Q: What is the target, and where does the binder sit?

A: It is the enzyme 5-hydroxyisourate hydrolase. A helical minibinder of 70 residues lies across a patch of its strands and loops. All binding outcomes here come from predicted structures, and neither structures nor outcomes are measured.

Q: The target sequence is: MTELSTDLSLDPSPNLTESPATGKLTTHILDTGRGCPAANVQIELWALAPDGQRILLKTVCTNQDGRTDQPLLAGAELKRGSYELLFDMGPYFQQNFANLAQPLFLDLIPIRFGIVDSTVHYHVPLLASPWSYTTYRGS

The starting binder, our first template, is: MRRRIRRLRRRAKNPLLRRVLREAPPPVQRLAVYLVEREGMSEEEALILLKKVGRLPKDIRREVSREYGV

A model of the two together, with the target as the first chain:
Amino acid sequence: MTELSTDLSLDPSPNLTESPATGKLTTHILDTGRGCPAANVQIELWALAPDGQRILLKTVCTNQDGRTDQPLLAGAELKRGSYELLFDMGPYFQQNFANLAQPLFLDLIPIRFGIVDSTVHYHVPLLASPWSYTTYRGS
Amino acid sequence: MRRRIRRLRRRAKNPLLRRVLREAPPPVQRLAVYLVEREGMSEEEALILLKKVGRLPKDIRREVSREYGV
Repeated sequence: MTELSTDLSLDPSPNLTESPATGKLTTHILDTGRGCPAANVQIELWALAPDGQRILLKTVCTNQDGRTDQPLLAGAELKRGSYELLFDMGPYFQQNFANLAQPLFLDLIPIRFGIVDSTVHYHVPLLASPWSYTTYRGS
Repeated sequence: MRRRIRRLRRRAKNPLLRRVLREAPPPVQRLAVYLVEREGMSEEEALILLKKVGRLPKDIRREVSREYGV
């Protein structure tokens, strides 16, 4: 049997010369109840270690456009791994919707996700109202 | 925002998105603009997401379900 094959022993070693870190992690919060960005929402970004330990990486607040002023991770910060975003939506909902039940149906909203390729853009937005939320991997 | 809604309505290629931008309540129209222009979604992805979050008028929601199998 004859095969045309590439020499797999030449698979690249890990690029330890700081591959150009071109990727980033961003988010955006849209209030689906009111049809507007959700401003002044606190967001925590956590790394999830393989042993189950959670490590807080950043705490930021959304701006008037419902975004963060800088990417949550960029350059060398963006690494393969498991992460969690915690969106502190409760105070936002209490300020912007009337007559909400206590306790709130949705309050702190967690989204866990993975990053594999540190050279690409990961956009992990939150679309939320007091009664439902969704996320997706955007661009 | 009204100018952005009119512009997207004129430029949109998907007839259901144009209907949303003409007929839906203002918060839904604003969401459509945000999803397409600021989140960079395709028109079809935006319609499916608007249906998923329960924001489409009933008749448009039914059409999205029929058109995209959702």

What does Pro27Gln+Glu39Tyr do to the binder?

A: Both sit in helix 3. Pro27 grazes target Arg34 and Gly35, while Glu39 hydrogen-bonds to target His28, His123 and Tyr136 and forms a salt bridge with Arg67. The mutant ranks far lower and has no reliable pose. Losing that polar network is a likely cause, though the substitutions come together.

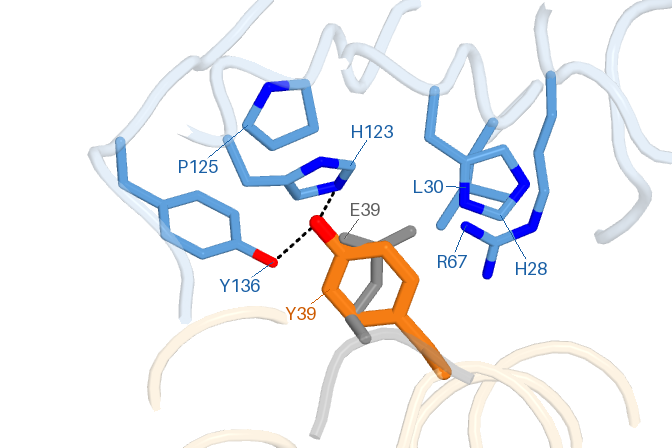
Glu39Tyr, with the old side chain gray, the new one orange, and target residues including His28, Arg67 and His123 blue. The close-ups each come from a single predicted structure, whose polar contacts are dashed; only those that persist from model to model count as bonds in the text.

Q: What about Arg30Leu+Arg55Gln?

A: Both arginines hydrogen-bond to the target's backbone: Arg30, in helix 3, at Arg34 and Gly35, and Arg55, in a loop, at Thr32. Computed binding goes down. The binder's placement becomes uncertain, perhaps because those bonds help position it.

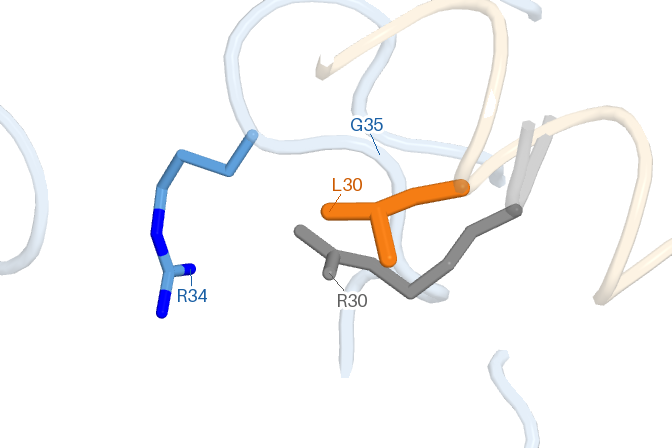
Arg30Leu beside target Arg34 and Gly35.

Q: And Leu49Met?

A: Leu49, in helix 4, rests against target Leu127, Thr134 and Tyr136. This substitution is predicted to boost binding greatly, and the mutant becomes the template. Met49 keeps the Leu127 and Tyr136 contacts, and binder Leu31 now reaches target Leu30. Flexible, unbranched methionine may let the surfaces settle together.

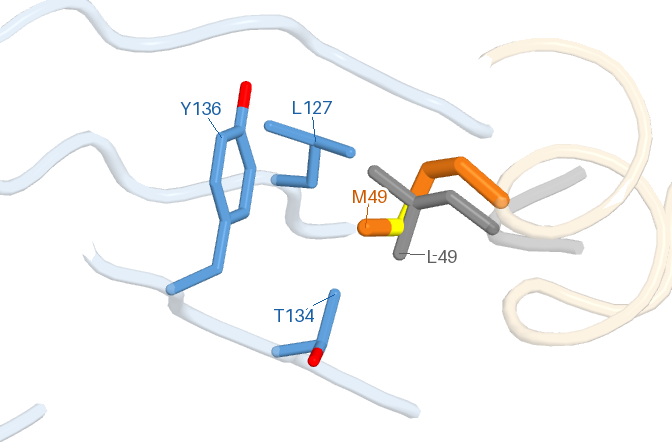
Leu49Met with target Leu127, Thr134 and Tyr136.

Q: How does Pro27Tyr+Met49Tyr fare?

A: Pro27 skims target Gly33, Arg34 and Gly35, and Met49 lies against target Leu127 and Tyr136. Computed binding drops sharply, with no dependable pose. Either ring may be too bulky for its place.

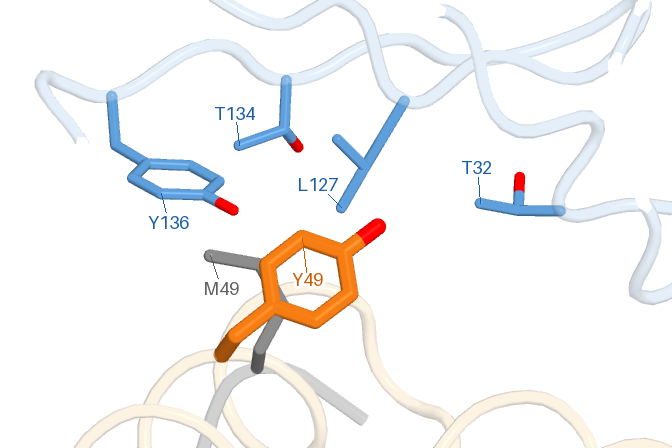
Met49Tyr among target Thr32, Leu127, Thr134 and Tyr136.

Q: What happens with Pro27Ser+Arg55Tyr?

A: Pro27 makes only glancing contact, and Arg55 bonds to the backbone of target Thr32. The mutant ranks lower. Ser27 meets target Arg34 and Tyr55 covers target Thr32 and Gly33, but binder Lys52 loses its hydrogen bond to target Thr134, which may outweigh the added packing.

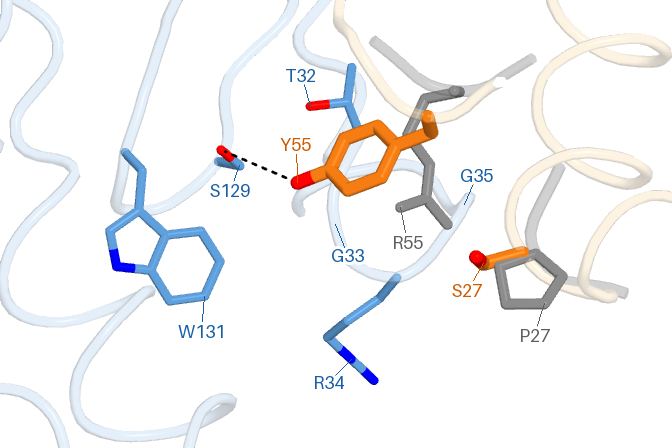
Pro27Ser+Arg55Tyr near target Thr32, Gly33 and Arg34.

Q: What does Tyr34Phe do?

A: Tyr34, in helix 3, leans on target Leu30 and Pro37. Removing its hydroxyl is predicted to diminish binding. Phe34 keeps both partners and adds target Gly35 and Cys36, so the contacts do not explain the decline.

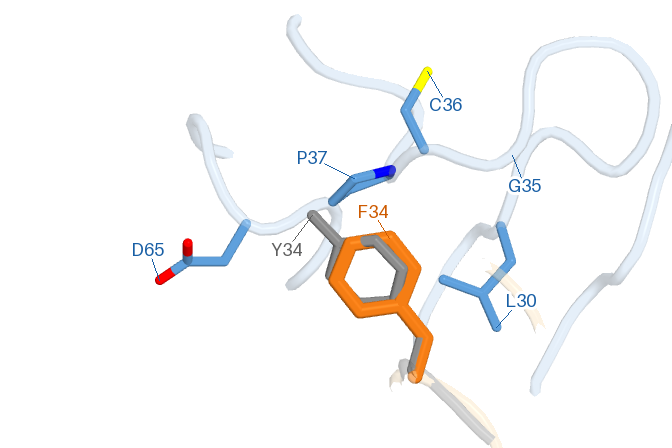
Tyr34Phe with target Leu30, Gly35, Cys36 and Pro37.

Q: And Leu35Met+Arg38Tyr?

A: In helix 3, Leu35 brushes target Leu30 and Leu127, and Arg38 hydrogen-bonds through its backbone to target Arg67. The rank is essentially unchanged, so the template stays. Met35 brushes only Leu127, and binder Leu31 picks up target Gly35. Tyr38 keeps the backbone bond, which may help explain the tolerance.

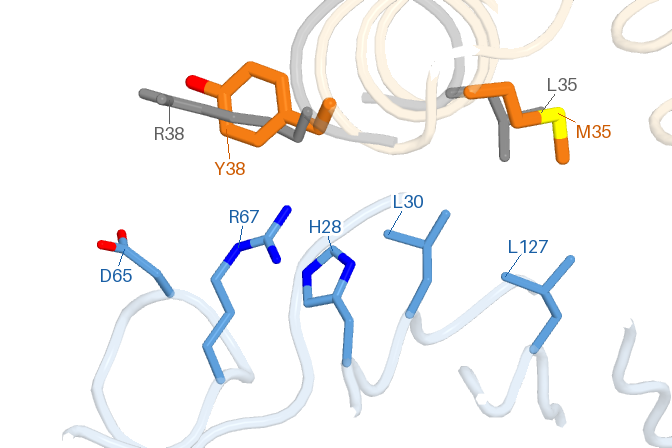
Leu35Met+Arg38Tyr near target Leu30, Arg67 and Leu127.

Q: What about Pro27Ile alone?

A: Pro27 lies lightly along target Gly33 to Gly35. Computed binding falls, although Ile27 packs against target Arg34 and binder Leu31 gains target Gly35. Proline's constrained backbone may matter more here than extra contact.

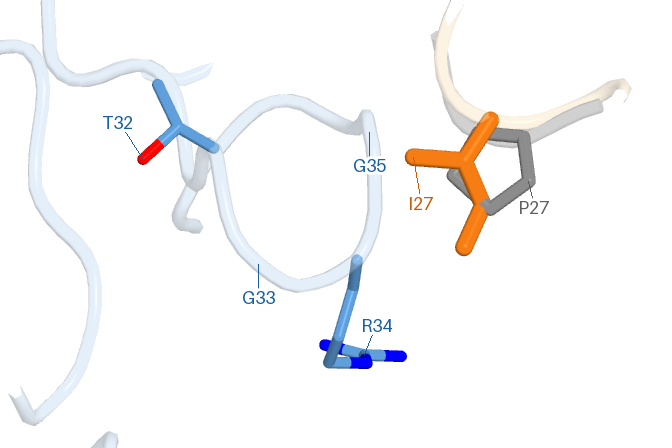
Pro27Ile beside target Gly33, Arg34 and Gly35.

Q: How does Glu39Ala+Met41Val compare?

A: Glu39 holds its polar network, and Met41, in a loop, rests on target Tyr136. The mutant ranks far lower, and no pose is trustworthy. Alanine cannot make glutamate's side-chain bonds and valine has less reach than methionine, so both may contribute.

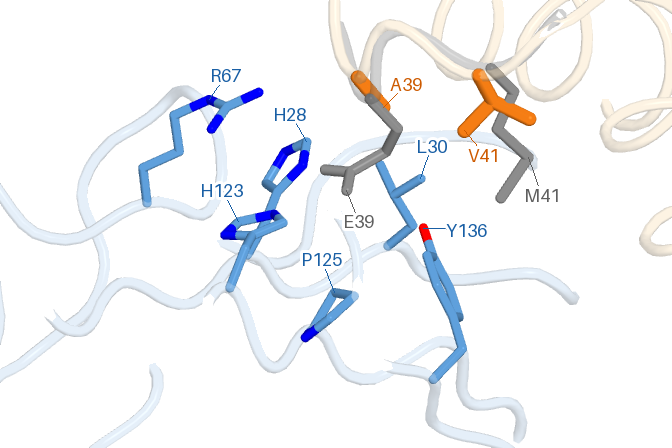
Glu39Ala+Met41Val laid onto the template's pose, near target His28, Arg67, His123 and Tyr136.

Q: And Glu39Trp?

A: Glu39 links target His28, His123, Tyr136 and Arg67. Computed binding goes down. Trp39 keeps a hydrogen bond to target His28 and packs against it, Leu30, Pro125, Leu127 and Tyr136, while binder Lys52 trades its bond to target Thr134 for packing. Broader nonpolar contact apparently cannot replace the lost polar bonds.

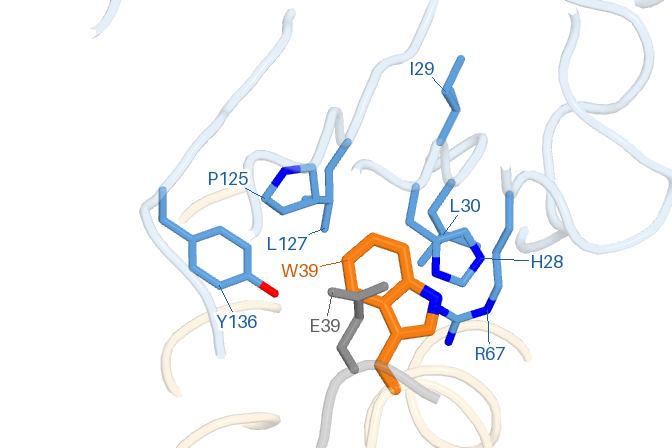
Glu39Trp among target His28, Leu30, Pro125, Leu127 and Tyr136.

Q: What comes of Pro15Arg+Glu23Arg?

A: Both lie in helix 2, without lasting target contact. Predicted binding holds about level, and the template is retained. Neither arginine engages the target, which probably explains the indifference.

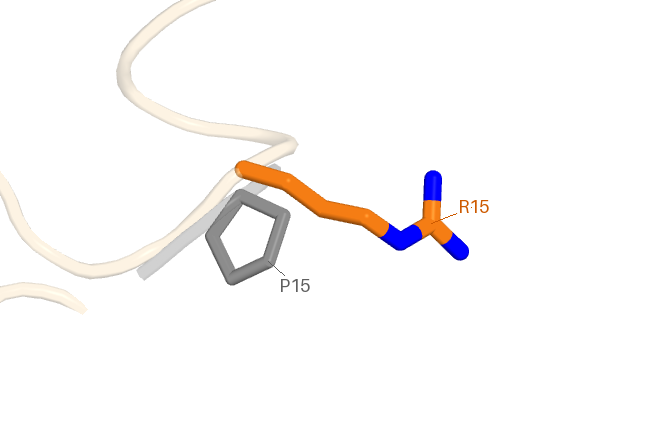
Pro15Arg, with no target residue close enough to draw.

Q: What about Arg30Asp?

A: Arg30 bonds to the backbone of target Arg34 and Gly35. The substitution is predicted to diminish binding severely. Asp30 scarcely reaches Gly35, and a short, acidic side chain presumably cannot stand in for a long hydrogen-bond donor facing backbone carbonyls.

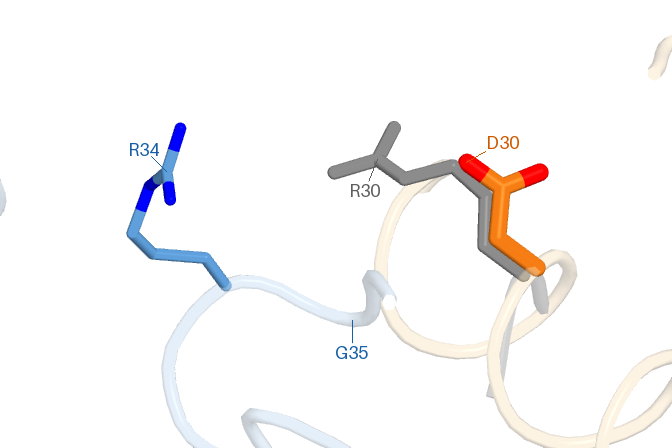
Arg30Asp beside target Arg34 and Gly35.

Q: How does Leu31Ile+Glu39Lys do?

A: Leu31, in helix 3, contacts target Leu30 and Thr32, and Glu39's network includes the salt bridge to target Arg67. The mutant ranks far lower. Ile31 touches target Thr32 and Gly35. Lys39 still bonds to both target histidines but not to Tyr136 or Arg67, and binder Arg38 also loses its Arg67 bond. Charge repulsion is plausible, though isoleucine may share the blame.

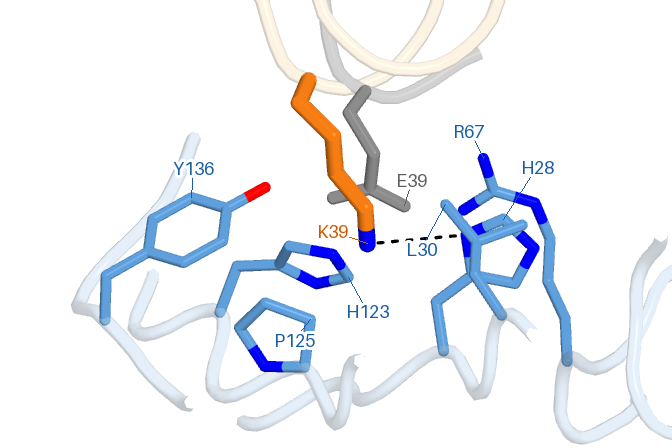
Glu39Lys with target His28, Arg67, His123 and Tyr136.

Q: And Tyr34Trp+Arg38Asp?

A: Tyr34 sits against target Leu30 and Pro37, and Arg38's backbone bonds to target Arg67. Computed binding goes up, and both substitutions enter the template. Trp34 keeps those partners and adds target His28, while Asp38 retains the backbone bond. Wider packing, a negative charge near Arg67, or both could be responsible.

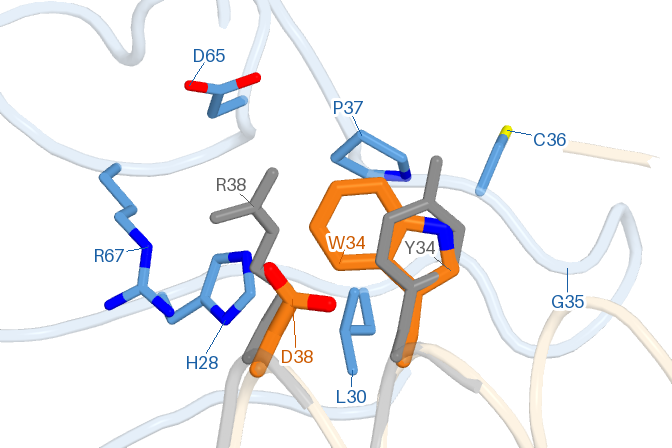
Tyr34Trp+Arg38Asp near target His28, Leu30, Pro37 and Arg67.

Q: What does Asp38Leu do?

A: Asp38 meets target Arg67 through its backbone. Computed binding falls steeply. Leu38 keeps that bond, so the contacts offer no explanation. Since arginine and tyrosine also serve here, the position may prefer a side chain with a polar group.

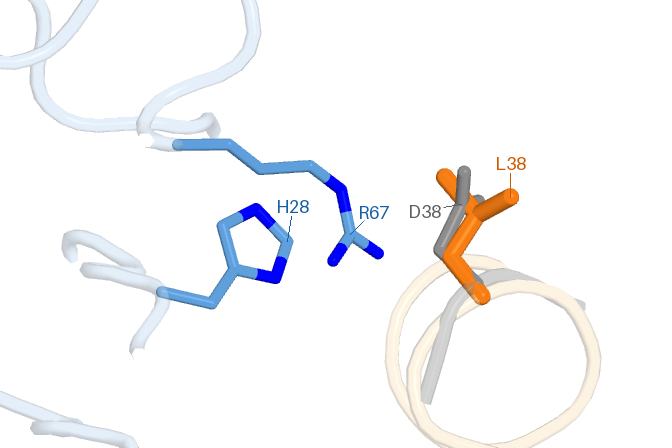
Asp38Leu beside target His28 and Arg67.

Q: What about Trp34Leu+Arg55Leu?

A: Trp34 covers target His28, Leu30 and Pro37, and Arg55 bonds to the backbone of target Thr32. The mutant ranks higher and becomes the template. Leu34 nestles against target Leu30 and Cys36, and Leu55 against target Thr32. Binder Leu31 regains target Leu30, a contact lost with Tyr34Trp+Arg38Asp, while binder Val53 leaves Thr32. The nonpolar fit may be better, but neither leucine can be credited alone.

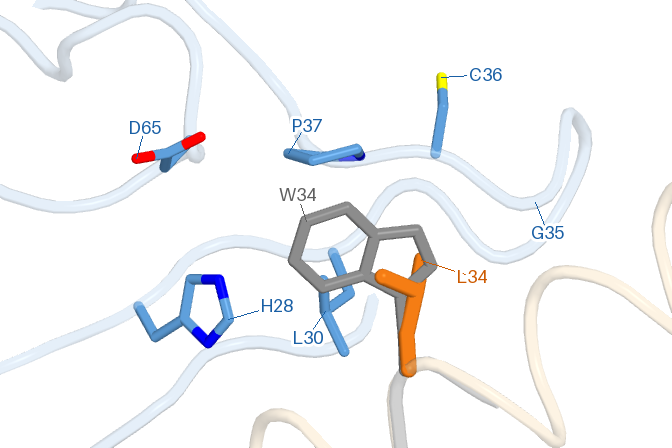
Trp34Leu with target His28, Leu30, Cys36 and Pro37.

Q: Which design ranks highest overall?

A: That template, which carries Tyr34Leu+Arg38Asp+Leu49Met+Arg55Leu relative to the start. It ranks far above the start, with a confidently predicted interface. Its sequence is: MRRRIRRLRRRAKNPLLRRVLREAPPPVQRLAVLLVEDEGMSEEEALIMLKKVGLLPKDIRREVSREYGV

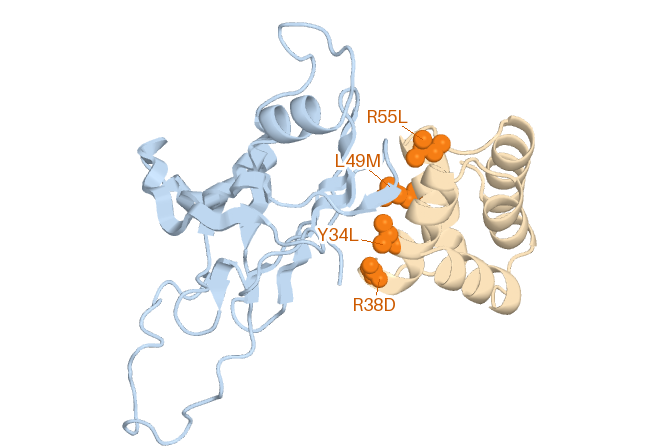
The whole complex, with the target pale blue, the binder pale orange, and side chains that differ from the start as orange spheres.

Q: So what does this target want from a binder?

A: The predictions favor polar anchors on helix 3 with nonpolar packing around them. Binder Glu39 supplies an acid for target His28, His123 and Tyr136, and binder Arg30 a long donor for the backbone of target Arg34 and Gly35. Flexible Met49, the clearest single gain, suits target Leu127 and Tyr136, with binder Leu31 and Met41 adding packing nearby.

Elsewhere on the binder, they favor proline at 27 and aspartate over leucine at 38. Leucines at 34 and 55 are supported only as a pair. They disfavor replacing Glu39, an acid at 30 and, less certainly, bulky rings at 27 or 49. Extra contacts alone are a poor guide to computed binding.